Nanobody mutations against bacterial 6,7-dimethyl-8-ribityllumazine synthase

The target is bacterial 6,7-dimethyl-8-ribityllumazine synthase: MIETFEGDHNAKGLRFGVVVSRFNDFITSNLLTGALEGFKESGVEETDLKILKVPGAFEIPQAAKKLCSTESFDAIVCLGAVIRGDTPHFDYICAETSRGIGQVGLDFNIPVLFGVLTTENLEQAVARSGSGSSNKGREAALAAVEMATMYKKL

The starting nanobody, numbered sequentially rather than by an antibody scheme: QVQLQESGGGLVQPGGSLRLSCAASGRTFGILYMSWFRQAPGKEREFVATARVSDGRTFYADSVQGRFTVSRDNAKNTVYLQMNSLKPEDTAVYYCAINFEDSSGVVWYYWGQGTQVTVSS

This is the structural model for those sequences.
Amino acid sequence: MIETFEGDHNAKGLRFGVVVSRFNDFITSNLLTGALEGFKESGVEETDLKILKVPGAFEIPQAAKKLCSTESFDAIVCLGAVIRGDTPHFDYICAETSRGIGQVGLDFNIPVLFGVLTTENLEQAVARSGSGSSNKGREAALAAVEMATMYKKL
Amino acid sequence: QVQLQESGGGLVQPGGSLRLSCAASGRTFGILYMSWFRQAPGKEREFVATARVSDGRTFYADSVQGRFTVSRDNAKNTVYLQMNSLKPEDTAVYYCAINFEDSSGVVWYYWGQGTQVTVSS
């Protein structure tokens, strides 16, 4: 039998950080609600959560780094929404946000989850920030629980 | 700074029609989408329809496809929502929203105050 380690959905006693961007707050507030529901379903208590709100998606990686530098967390969830406009601004923001979030996780060796919507239009963002299992914030929180619990087994 | 003024809501019987309008005033250059959302009591605000300014393309939520039509008057910076074959499920406060790109390329979202649509017999 191959030695195999999987996370689970029981995160009681684990601490999670959330970085959520304020820009497109109609979308990002729904992502945050979904993430909080995912954490609650996993047994995470409110006293074990910390939320940082940042202006936009570009600021997410630096805030995540700040969290990782100043406190001990079992995982970080990053939430934001970037919707394509008429200029290349979308491409630059999405690229740096994605690269930076990935780098923070590697640099600090803790799970940092990408829950940032990068969509071509508003319809796509709305579809991914509704109630239930389609909410990408909820998915990111559940993935954070899975990663954190798996790491605890190593 | 942009101001959004919705109008046209009201009480209508099932199967009836209403036409909502939303006029944008103030700083209006750079608008990307003019959109309609709705919110029923106790529910999350949901997308209804949008018109993309650059090419006039329209997009609709599945629940309203074929019954609602979004259109724009470019000269007046006004978006309309023609709602036909209304159902009790369409009862909600309807919000106008725009998003636009500022000179730095940052995309902003603005909301109107909403207009009530009630569909009941």

All structures here are computer models, and all effects on binding are predicted from them rather than measured.

What happens when the starting nanobody, the first baseline, takes Y33G in CDR1 with G105Y and V107P in CDR3?

Prediction: The mutant underperforms in silico and is set aside. Neither it nor the baseline has a reliable placement on the target, so contacts cannot explain the loss.

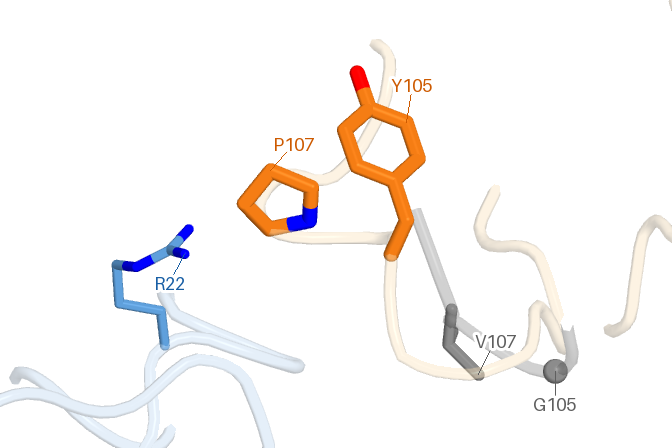
G105Y and V107P near target R22, with the old binder laid onto the new pose, old side chains gray, new ones orange and target residues blue. Each close-up shows one of several predicted models, with close polar atoms joined by dashes; some don't hold up in repeat predictions, and the text doesn't count them.

How does the baseline respond to S35F in CDR1 with S54Y and F59Y in CDR2?

Prediction: Predicted affinity falls, and the baseline stays. Both serines become bulky aromatics, but the binding mode remains uncertain and offers no structural explanation.

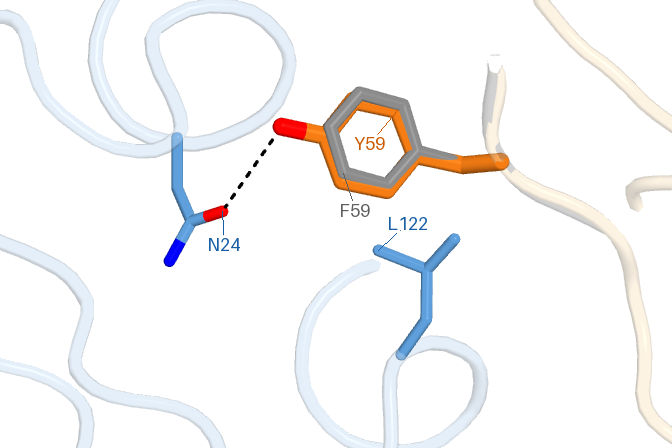
F59Y with target N24 and L122, the old binder laid onto the new pose.

What does V106W in CDR3 do alone?

Prediction: Predicted affinity is about the same, so the baseline is unchanged. Tryptophan offers far more surface than valine, yet alone it does not settle the nanobody on the target.

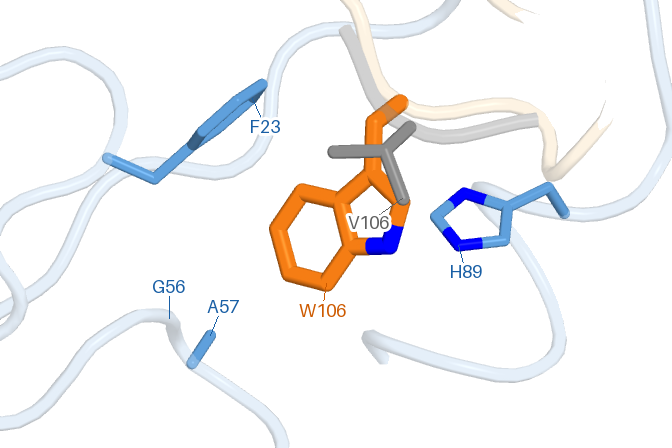
V106W with target F23, G56, A57 and H89.

What if V106W comes with V107M and Y109E, also in CDR3?

Prediction: This mutant outperforms in silico and becomes the baseline. A credible pose emerges, with binder M107 against target F23. Binder E109 lies along target N24, D25 and F26 and hydrogen-bonds to the backbone of N24 and D25, although it shares D25's negative charge. Binder W106 has no consistent contact. Since V106W alone changes little, the gain probably needs at least one of its companions.

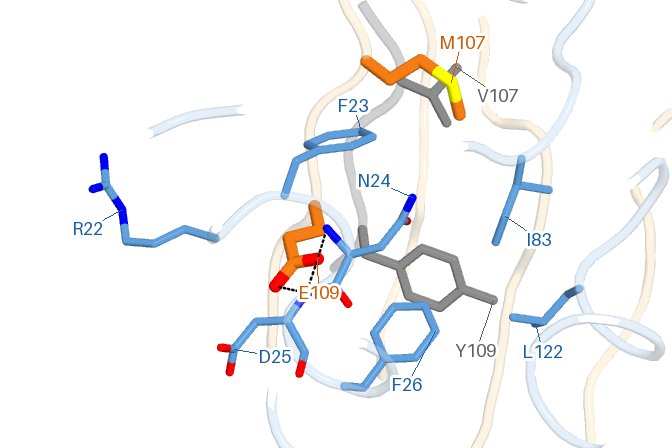
Y109E and V107M with target R22, F23, N24, D25, F26, I83 and L122.

How do F29D in CDR1 and E109I in CDR3 affect this baseline?

Prediction: The pair is predicted to boost binding and is carried forward. Binder I109 gives up the glutamate's hydrogen bonds and rests against target F23 and F26. A hydrocarbon side chain plausibly suits those rings and relieves repulsion from target D25. Binder position 29 makes no lasting contact before or after, though its share cannot be separated. Elsewhere, binder N99 leaves target F26, and binder E101 approaches the similarly charged target D86.

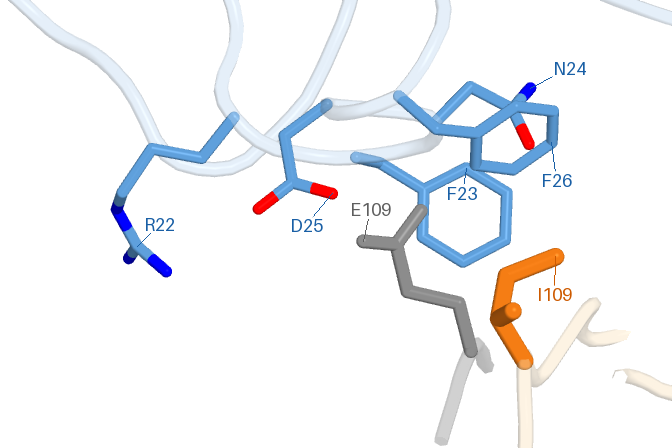
E109I with target R22, F23, N24, D25 and F26.

What is the effect of Y33I in CDR1?

Prediction: Predicted affinity falls sharply, and the tyrosine stays. In the baseline, binder Y33 leans on target N121 and L122, whereas the mutant cannot be placed reliably. The shorter, branched isoleucine may fail to replace the ring's support for this pose.

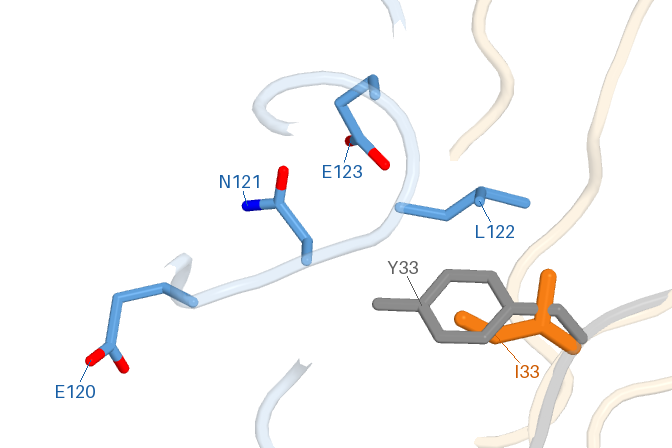
Y33I laid onto the earlier pose, with target E120, N121, L122 and E123.

What follows from pairing F59H in CDR2 with G105E in CDR3?

Prediction: The mutant underperforms badly in silico and is dropped. Baseline F59 touches target E123, and the backbone of binder G105 hydrogen-bonds to target H89. The mutant has no dependable pose. Glutamate might crowd the loop or restrict a bend that glycine allows, but the histidine could also be responsible.

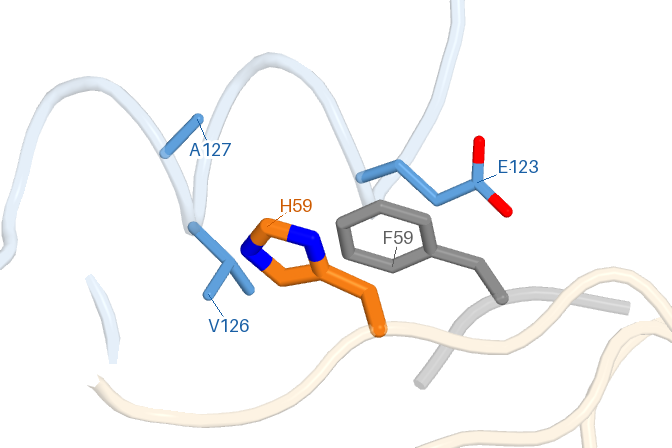
F59H with target E123, V126 and A127.

How does M107V, which restores the starting residue in CDR3, compare?

Prediction: Predicted affinity rises greatly, making this the baseline. Binder position 107 moves from target F23 to I83, and the pose shifts. Binder L32 gains contact with target G85, binder framework F37 trades target F26 for L122 and E123, and binder Y33 leaves target N121 and L122. Compact valine appears to allow a better overall seating than long, flexible methionine. The earlier triple mutant may therefore have gained despite its methionine.

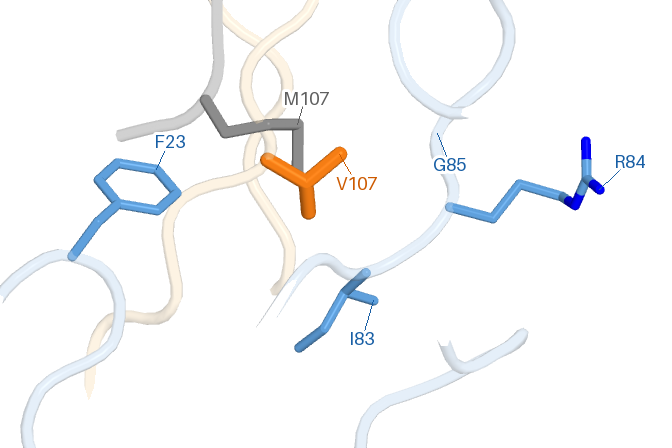
M107V with target F23, I83, R84 and G85.

What does V107D do at the same position?

Prediction: It is predicted to diminish binding severely, so valine remains. Binder V107 sits against target I83, while the aspartate mutant loses any clear placement. The side chains are similar in size, which points to the cost of putting a charge against a nonpolar surface.

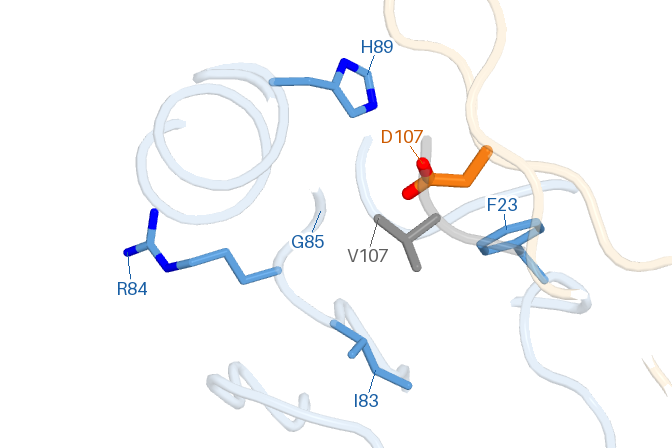
V107D with target F23, I83, R84, G85 and H89.

How does a mutant with L32Y in CDR1 and A97I in CDR3 fare?

Prediction: It underperforms by a wide margin in silico and is not kept. Baseline L32 meets target G85, and baseline A97 just grazes target L122. The mutant's pose is unresolved. Both replacements are larger, so crowding is possible at either site.

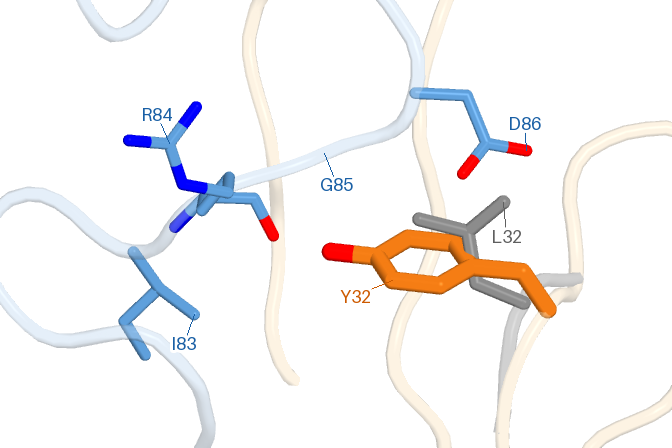
L32Y laid onto the earlier pose, with target I83, R84, G85 and D86.

What about the adjacent CDR3 mutations S104G and G105K?

Prediction: Predicted affinity falls steeply, and the baseline holds. Binder S104 brushes target H89, to which the binder's G105 backbone hydrogen-bonds, but the mutant has no trustworthy pose. Another loss involving G105 suggests that this spot favors glycine, although extra flexibility at 104 could contribute.

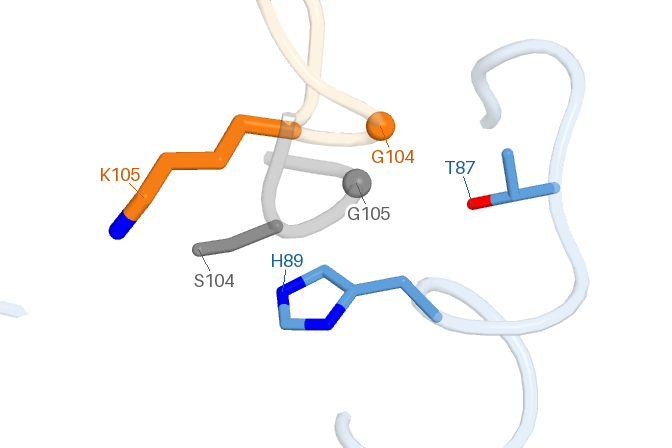
G105K and S104G with target T87 and H89.

What results from L32Y in CDR1 with G105D and V107T in CDR3?

Prediction: Together they are predicted to diminish binding greatly, and none is retained. The baseline residues engage target G85, H89 and I83, respectively, and the mutant cannot be positioned with confidence. Threonine keeps valine's shape but would bring a hydroxyl to nonpolar target I83. That is only one possible cause, alongside the larger residue at 32 and the lost glycine.

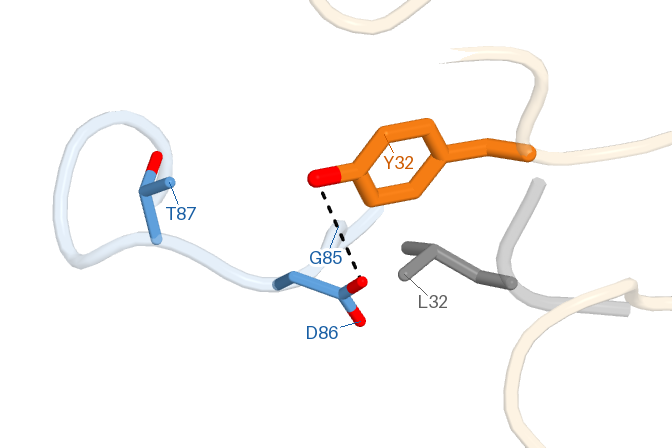
L32Y with target G85, D86 and T87.

How do W106Y and I109L in CDR3 compare with the baseline?

Prediction: The mutant strongly underperforms in silico and is discarded. Binder W106 by now nestles against target F23, H89 and I93 and hydrogen-bonds to H89. Tyrosine keeps F23 and H89 but loses I93 and the hydrogen bond. Binder I109 contacts target I83 and L122, with a hydrogen bond from its backbone to target N24. Leucine touches N24 and L122 but loses I83 and that bond. Binder F37 and W111 also part from target E123 and V126, respectively. Both swaps conserve chemical class, so exact shape seems to matter at one or both positions.

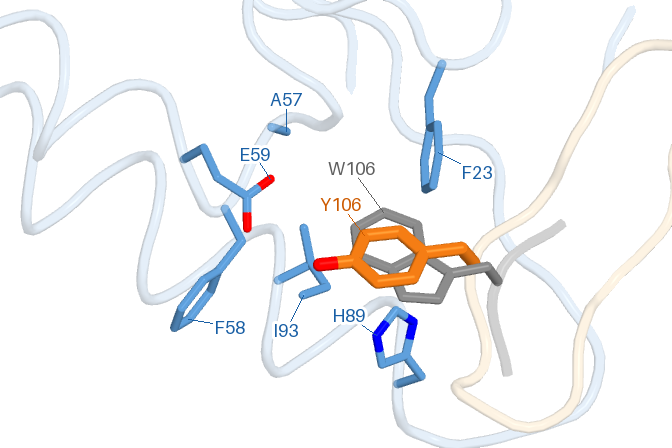
W106Y with target F23, A57, F58, E59, H89 and I93.

What happens with N99T and S104L in CDR3?

Prediction: Predicted affinity rises, and both join the baseline. Binder N99 only skims target I83 and L122, whereas T99 sits against L122, perhaps helped by threonine's methyl group. Binder L104, like the serine, hardly reaches target H89. Binder I109 adds packing with target N24, while binder L32 loosens from target G85. The contacts point toward T99, but neither mutation is tested alone.

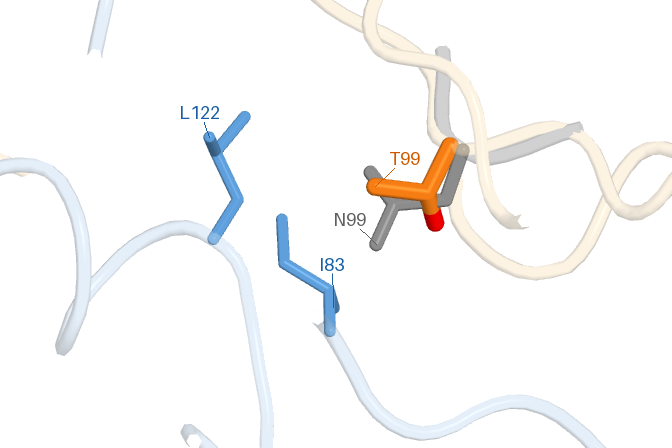
N99T with target I83 and L122.

What is the combined effect of L32Y in CDR1 and G105N and W106S in CDR3?

Prediction: Predicted affinity falls far below that of the baseline, which stays. Binder L32 now only fringes target R84, G85 and D86, but binder G105 and W106 both hydrogen-bond to target H89. The mutant finds no convincing pose. Serine is probably too small to cover target F23, H89 and I93 as tryptophan does, though the other mutations may share the blame.

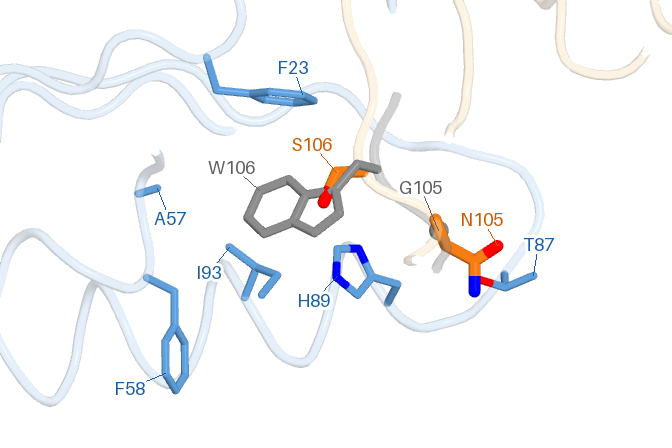
G105N and W106S with target F23, A57, F58, T87, H89 and I93.

What does S103D in CDR3 do?

Prediction: Predicted affinity is essentially unchanged, and serine is kept. Neither side chain contacts the target consistently, which may be why the added charge matters little.

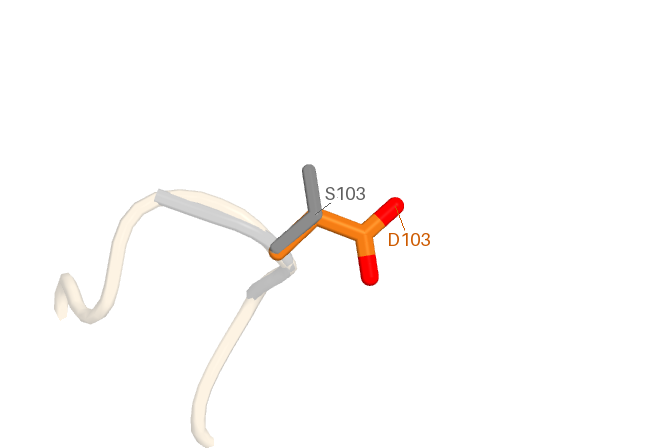
S103D, with no target residue close enough to draw.

The best design carries F29D, N99T, S104L, V106W and Y109I, and far outperforms the start in silico: QVQLQESGGGLVQPGGSLRLSCAASGRTDGILYMSWFRQAPGKEREFVATARVSDGRTFYADSVQGRFTVSRDNAKNTVYLQMNSLKPEDTAVYYCAITFEDSLGWVWIYWGQGTQVTVSS

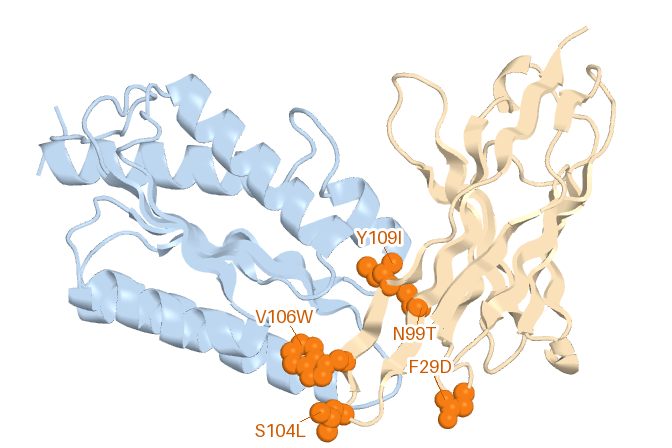
The final complex, with the target pale blue, the binder pale orange and side chains that differ from the start as orange spheres.

Against this target, the predictions favor a closely fitted, largely hydrophobic CDR3. Tryptophan at binder 106 covers target F23, H89 and I93, valine at 107 meets target I83, and tryptophan at 108 adjoins target F23. Isoleucine at 109 fits among target N24, I27, I83 and L122, and threonine at 99 also reaches L122. Hydrogen bonds accompany this packing: binder W106 and the G105 backbone bond to target H89, the V107 and I109 backbones to target N24, and binder E101 to target T87 and the backbone of D86, despite that aspartate's charge.

The framework extends the modelled interface, although these positions are never mutated. Binder aromatics F37, F47 and W111 together cover target F26, L122, E123 and V126, while binder R45 meets target F26 and binder E44 hydrogen-bonds to target S131.

The predictions most directly disfavor aspartate or methionine in place of binder V107, and isoleucine in place of Y33 in the earlier pose. On the less direct evidence of combined mutants, they also argue against replacing binder G105, shrinking W106, exchanging I109 for leucine, or enlarging L32 or A97.